User: A tyrosine sits between a patch of leucines and a cluster of arginines on my target, a bacterial RelE/ParE family toxin from a type II toxin-antitoxin system. What does this site want from a minibinder?

The target is: MNVAWQLVLAKEFERSIRKLDKPDIRRIKTYLDQVVQLDNPKDLGKELTADKVGLWRYRVGNFRVLVKFEDQQMQVIALDVGHRSTIYR

The starting design, 93 residues long, is: GEEEKEEDREAEMQQFLINLNYNARRGNANSPISQEVGRLVRFVLALIKQKKITVKDFKRLARRFLRKHRRALVRLMGRRTYRRIMRRLRAIQ

Computed backbone of the complex, before any changes:
């Protein structure tokens, strides 16, 4: 029996998101809350290249959310967030 | 540019789908209609990822599904939420 995925926020994510404007914070948090209700949250994610093995990102407007998936615990771990121009080159 | 506009259109379709799924699961994740929503969402997300669906065809398909299952969806999520979802679908350009 599959239960819903859990969202886990890393300290780095919490620190970074506090620096954003309130509408952006709400948009990003709403997105993450909705994505974990998918059967497979990886469906909206892009897996990053080899130097970031096991990491993924979501696109939320001009922001990118760095995540990893813990499949055994069914967790989406939000690791960090930032503007697309500064966080993933 | 043209690639950025395409990504924006895809993001709008994706956001519609995850919001629809969220509202269905919040009502009753195990109901037959919530399972139908889940199947539709997964199918259409795959088409978007493969670049095999236009915005026009997405809207037609989603509207057909929502109208076909209107009574069940209204019972599941309420008339106000159902109407809001229909308005969001129309607003996708």
């Amino acid at each position: 029996m599959n239960v819903a995925w859990q969202l886990v926020l890393a300290k780095e994510f919490e620190r970074s998101i506090r620096k954003l404007d309130k509408p952006d914070i709400r948009r990003i948090k709403t997105y993450l809350d909705q994505v974990v209700q998918l059967d497979n949250p990886k469906d909206l994610g892009k897996e990053l290249t080899a130097d970031k093995v096991g990491l993924w990102r979501y696109r939320v407007g001009n922001f990118r959310v760095l995540v990893k998936f813990e499949d055994q615990q069914m967790q989406v771990i939000a690791l960090d967030v930032g503007h697309r121009s500064t966080i993933y080159r | 540019g043209e690639e950025e506009k395409e990504e924006d259109r895809e993001a709008e379709m994706q956001q519609f789908l995850i919001n629809l799924n969220y509202n269905a699961r919040r009502g009753n994740a195990n109901s037959p209609i919530s399972q139908e929503v889940g199947r539709l969402v997964r199918f259409v997300l795959a088409l978007i990822k493969q670049k095999k669906i236009t915005v026009k065809d997405f809207k037609r398909l989603a509207r057909r599904f929502l109208r076909k299952h209107r009574r069940a969806l209204v019972r599941l999520m309420g008339r106000r939420t159902y109407r809001r979802i229909m308005r969001r679908l129309r607003a996708i350009q």

Expert: The binder lays its first helix across the site, with some contact from its second. All structures and binding outcomes here are computed predictions, not experimental measurements.

User: The first design changes I to E at position 18, where the binder's isoleucine rests against the target's Y31, Q34, L38 and L44. What happens?

Expert: It is predicted to bind far worse than the start, and no reliable bound arrangement emerges. Burying a charge against this largely nonpolar patch is probably costly.

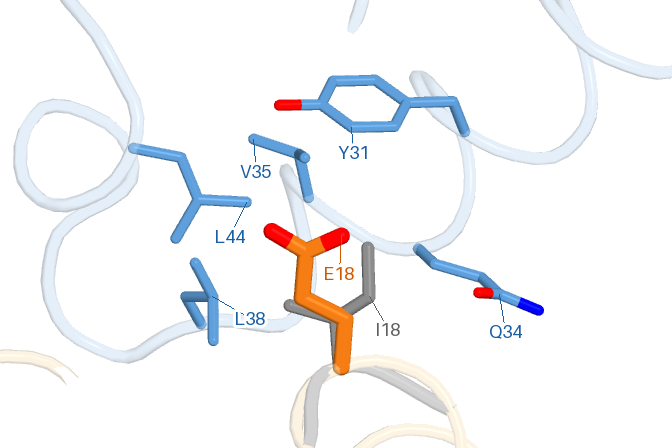
I to E at position 18 is overlaid on the earlier pose near target Y31, L38 and L44, with the old side chain gray, the new one orange and target residues blue. Dashes in these pictures mark polar contacts in a single prediction; the description keeps to bonds found in a majority of the models.

User: Back on the start, what about Y to F at position 22 with L to F at position 45? Y22 touches target Q34 and Q37, while L45, on the second helix, touches target L44.

Expert: Predicted affinity is lower. F22 keeps the same neighbors, F45 spreads across target L38, D43 and L44, and binder D8 loses its salt bridge to target R59. The missing hydroxyl or the added bulk could be responsible.

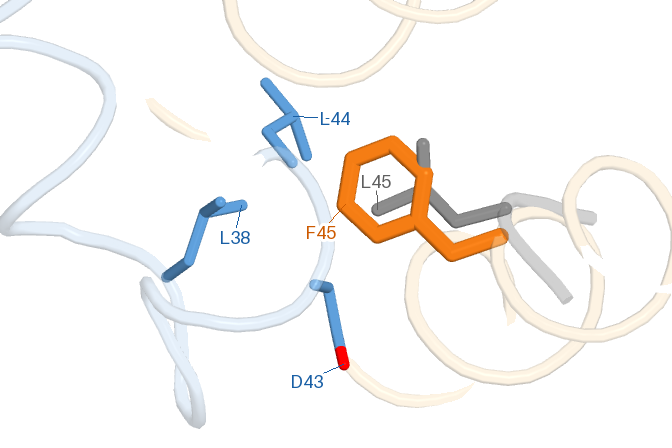
L to F at position 45 is shown with target L38, D43 and L44.

User: And N to Q at position 19, where the first helix only grazes target Q34?

Expert: Predicted binding is essentially unchanged, so the start remains the best design so far. Glutamine also just brushes Q34, which may explain why the longer amide matters little, although binder R25 loses its salt bridge to target D39.

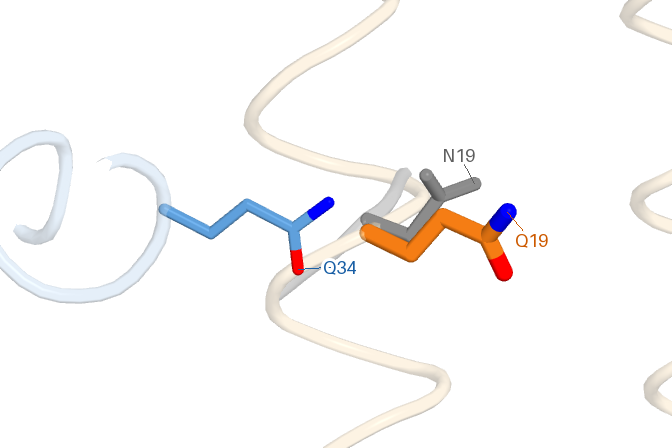
N to Q at position 19 is shown beside target Q34.

User: Next is E to R at position 7 with L to F at position 45. E7, on the first helix, lies against target R59 in a salt bridge, and L45 meets target L44.

Expert: This is a far poorer predicted binder, with no dependable placement. Arginine facing arginine would replace attraction with repulsion, though that effect is not separated from the phenylalanine's.

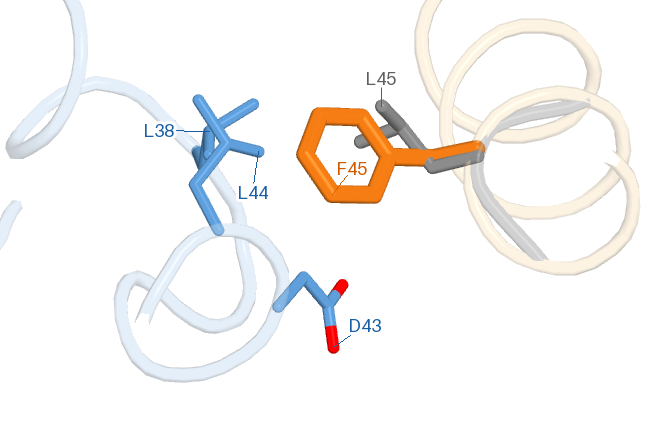
L to F at position 45 is overlaid on the earlier pose near target L38, D43 and L44.

User: What about I to F at position 18, replacing the isoleucine against target Y31, Q34, L38 and L44?

Expert: Predicted affinity is much lower than the start's, and the binding geometry is uncertain. Phenylalanine is nonpolar, but its rigid ring may be too large for the space.

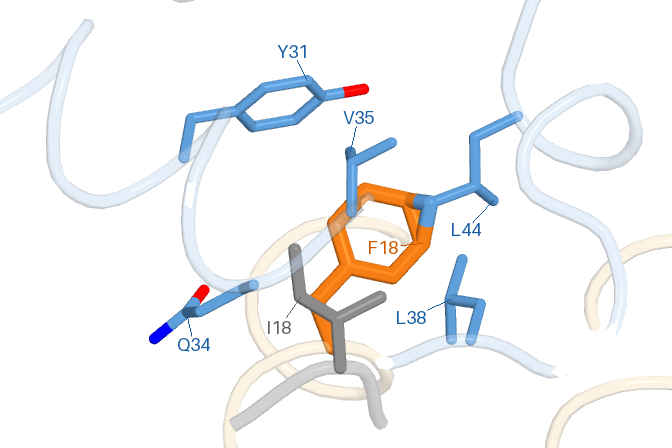
I to F at position 18 is shown among target Y31, Q34, V35, L38 and L44.

User: And I to P at position 18, facing that same patch?

Expert: The edit is computed to be unfavorable, and it leaves no trustworthy contacts to read. Proline lacks the backbone hydrogen that a helix uses for bonding, so it may distort the main binding helix.

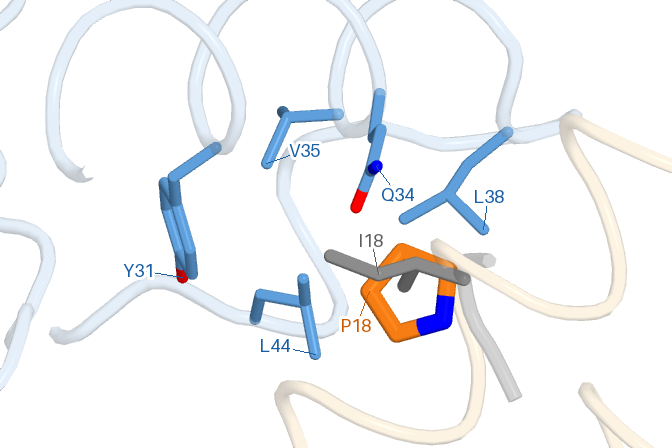
I to P at position 18 is shown with target Y31, Q34, V35, L38 and L44.

User: Another design pairs E to V at position 7 with N to L at position 21. E7 pairs with target R59, and N21 hydrogen bonds to the backbone of target Q37.

Expert: It is predicted to bind far worse than the start, without a settled position on the target. These nonpolar side chains can supply neither the salt bridge nor the hydrogen bond, and either loss could matter.

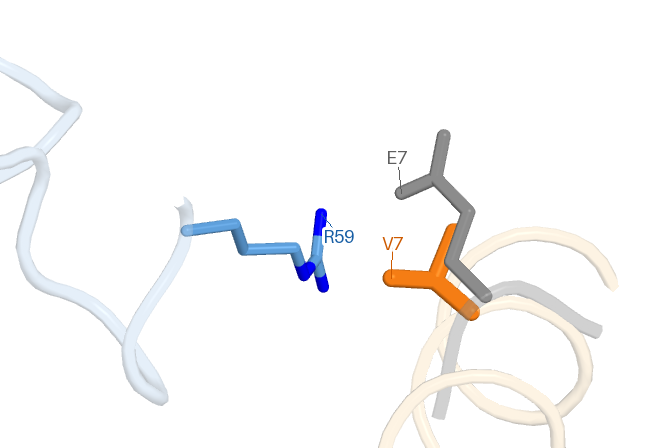
E to V at position 7 is overlaid on the earlier pose beside target R59.

User: How about I to E at position 18 with R to G at position 25? I18 meets the patch around target Y31, while R25 bonds to the backbone of target Q37 and pairs with target D39.

Expert: The pair is computed to be strongly unfavorable, and the complex is poorly defined. E18 alone already causes a large drop, so the cost of removing the arginine cannot be read here.

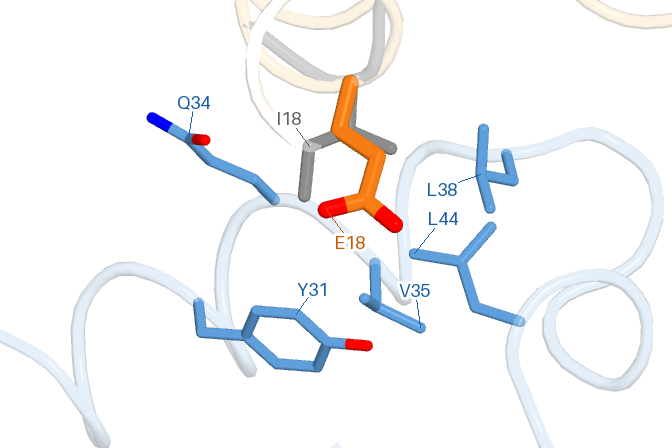
I to E at position 18 is overlaid on the earlier pose among target Y31, Q34, V35, L38 and L44.

User: What does I to A at position 18 do, in place of the isoleucine touching target Y31, Q34, L38 and L44?

Expert: It is predicted to bind far better and becomes the best design so far. A18 touches only target L38. Binder Q14 gains a hydrogen bond to the backbone of target D43, while binder R25 loses its salt bridge to target D39. A small side chain that favors helices probably lets this one settle against the target without crowding.

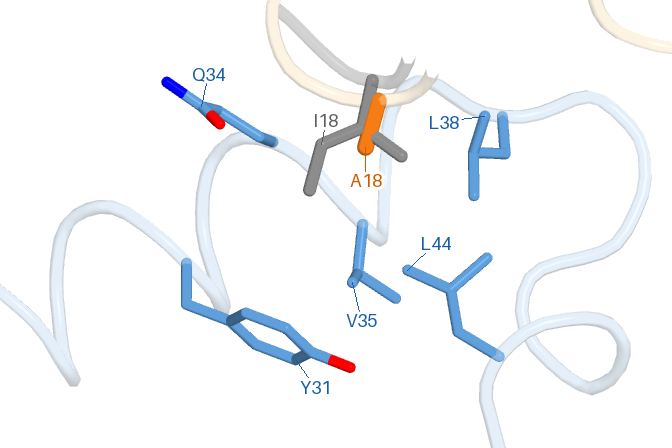
I to A at position 18 is shown with target Y31, Q34, V35, L38 and L44.

User: Keeping A18, what about Q to A at position 14? The glutamine makes that bond to target D43 and leans on target L44.

Expert: Predicted affinity is lower, so Q14 stays. Alanine still touches L44 but cannot make the hydrogen bond. Binder K49 gains contact with target D43, and binder E4 loses its salt bridge to target R84. The lost polar contacts may account for the decline.

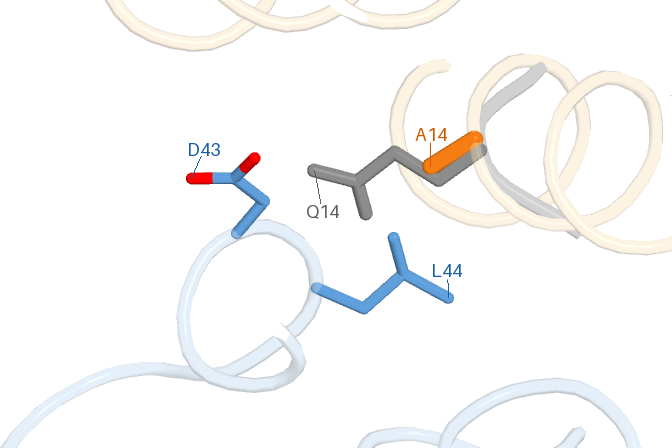
Q to A at position 14 is shown beside target D43 and L44.

User: Next come D to A at position 8 and L to A at position 45. D8 forms a salt bridge with target R59, and L45 now touches target D43 and L44.

Expert: This is a better predicted binder, and both edits join A18 in the best design so far. A8 hardly reaches R59, and A45 touches only D43. Binder E7 gains a salt bridge to target R64, and binder Q15 a hydrogen bond to target R27. A18 trades target L38 for Y31, while Q14 loses its bond to target D43. Smaller side chains may let the binder reseat itself, but neither edit can take the credit alone.

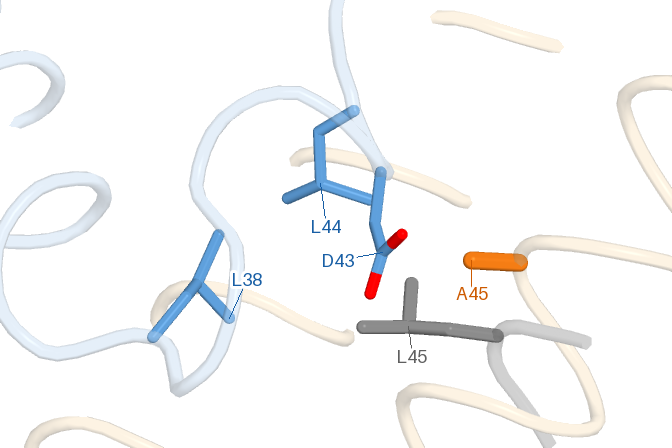
L to A at position 45 is shown with target L38, D43 and L44.

User: On that design, what about E to K at position 4? This glutamate, early in the first helix, lies along target R84 in a salt bridge.

Expert: Predicted affinity is far lower, with no convincing docked arrangement. Lysine removes the charge pairing and is probably repelled by the target's arginine cluster.

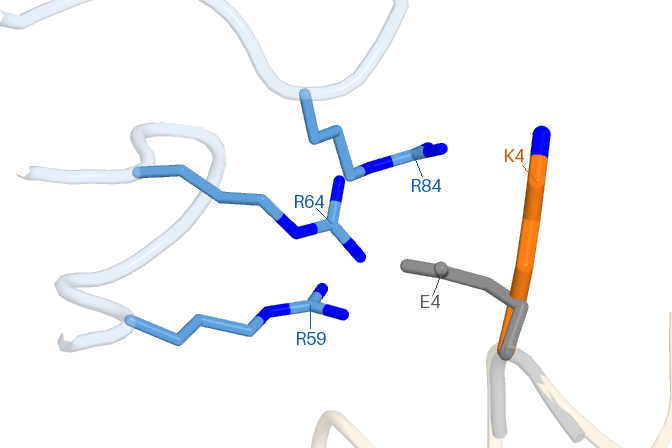
E to K at position 4 is overlaid on the earlier pose near target R59, R64 and R84.

User: And Q to V at position 15, where glutamine hydrogen bonds to target R27 and rests on target Y31?

Expert: The design is predicted to bind much worse, and its placement is unreliable. Valine is shorter, cannot form that bond and suits helices less well, any of which could contribute.

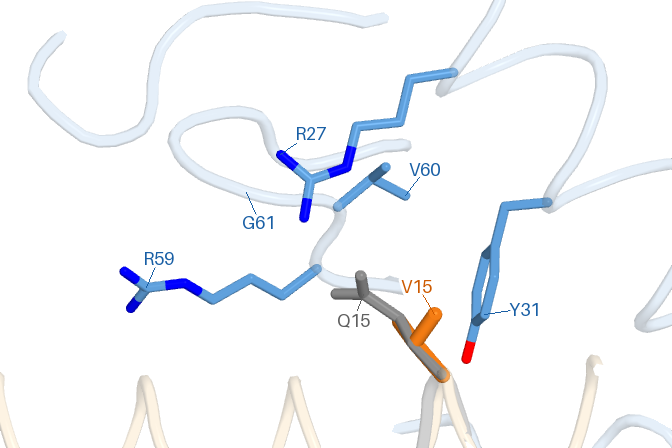
Q to V at position 15 is overlaid on the earlier pose near target R27, Y31 and R59.

User: What about R to L at position 25? In the best design so far, R25 bonds to the backbone of target Q37 and again pairs with target D39.

Expert: That makes a far poorer predicted binder, with no clear bound geometry. Leucine offers neither charge nor side-chain hydrogen bonds, so this end of the helix probably loses an anchor.

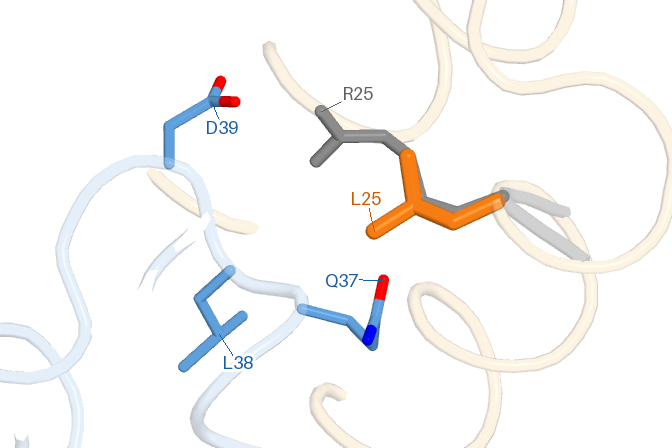
R to L at position 25 is overlaid on the earlier pose beside target Q37, L38 and D39.

User: How does A to V at position 8 fare, where alanine only skims target R59?

Expert: It is computed to be highly unfavorable, and the binder cannot be placed with confidence. So slight a contact does not explain the drop, though a branched side chain might crowd R59 or weaken the helix.

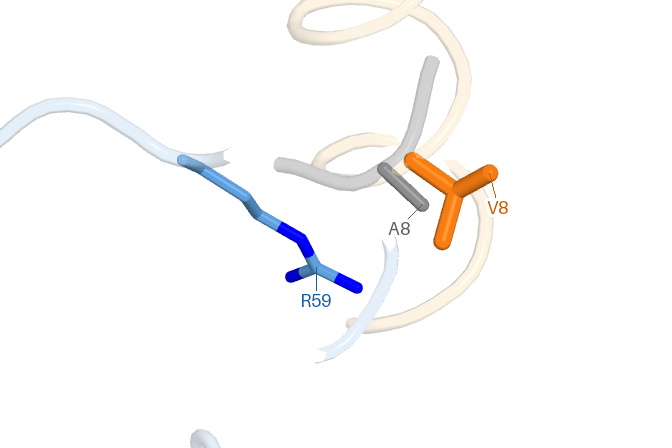
A to V at position 8 is overlaid on the earlier pose beside target R59.

User: And D to G at position 57, on the binder's third helix, where aspartate has no lasting contact with the target?

Expert: Predicted affinity is higher, making this the best design so far. Glycine makes no consistent contact either, so the interface does not explain the gain.

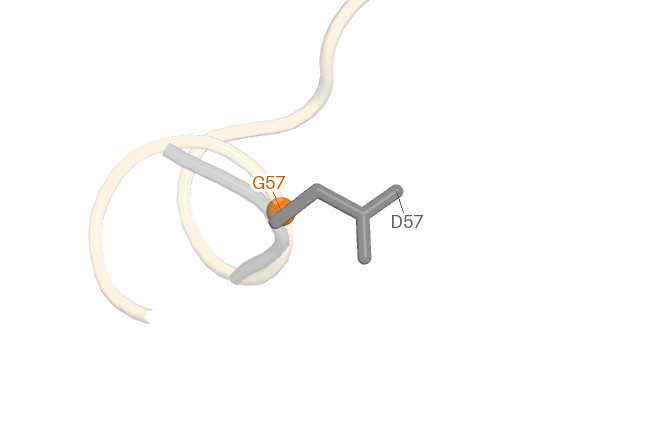
D to G at position 57 is shown with no target residue near enough to draw.

User: With G57 kept, what about A to L at position 18, where alanine touches target Y31?

Expert: It is predicted to bind worse. Leucine reaches target Y31, Q34, V35, L38 and L44, and binder R42 meets target N40. However, binder E4 and E7 no longer lie against target R84 and R59, respectively, and binder Q15 loses its bond to target R27. Extra bulk here seems to ease the early part of the helix away from its partners.

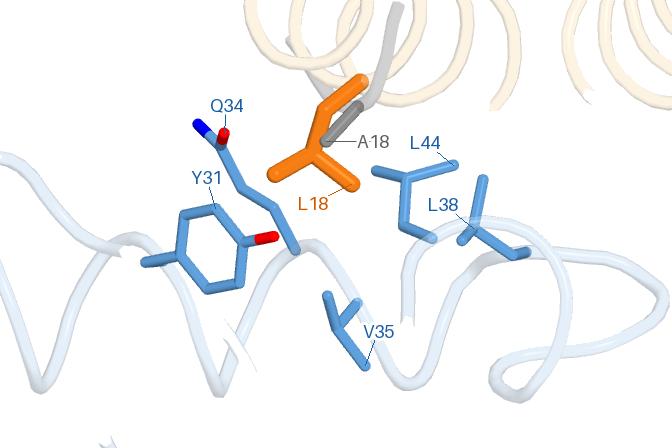
A to L at position 18 is shown among target Y31, Q34, V35, L38 and L44.

User: Which design comes out best overall?

Expert: It combines D to A at position 8, I to A at position 18, L to A at position 45 and D to G at position 57. It is predicted to bind far better than the start, with a confidently modelled interface.

Its sequence is: GEEEKEEAREAEMQQFLANLNYNARRGNANSPISQEVGRLVRFVAALIKQKKITVKGFKRLARRFLRKHRRALVRLMGRRTYRRIMRRLRAIQ

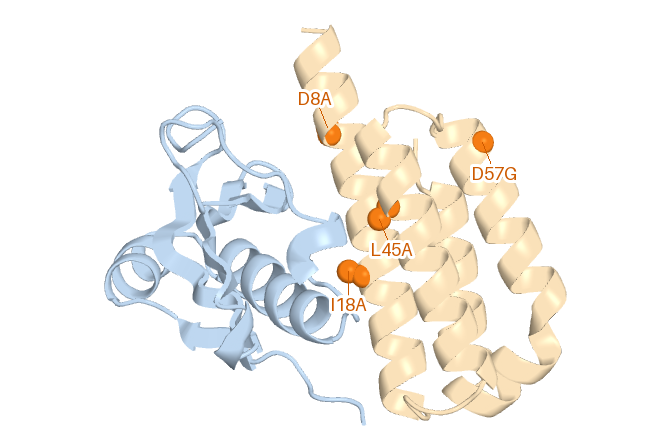
The final complex shows the target in pale blue and the binder in pale orange, with side chains that differ from the start as orange spheres.

User: So what does this target want from a binder?

Expert: The predictions favor a helix held by complementary charges at both ends. Binder E4 and E7 face the target's R57, R59, R64 and R84, while binder R25 meets target D39 and the backbone of Q37. Between them, the amides of binder Q15 and N21 bond to target R27 and Q37, respectively, Q14 rests on target L44, and Y22 covers target Q34 and Q37. From the second helix, R42 and K49 engage target D43.

The predictions also favor small side chains, most clearly alanine at binder position 18, with alanines at 8 and 45 supported only as a pair. Glycine at 57 is favored for no evident reason. They disfavor positive charge facing the arginine cluster, nonpolar replacements at binder positions 14, 15 and 25, valine at 8, and bulk, negative charge or proline at 18.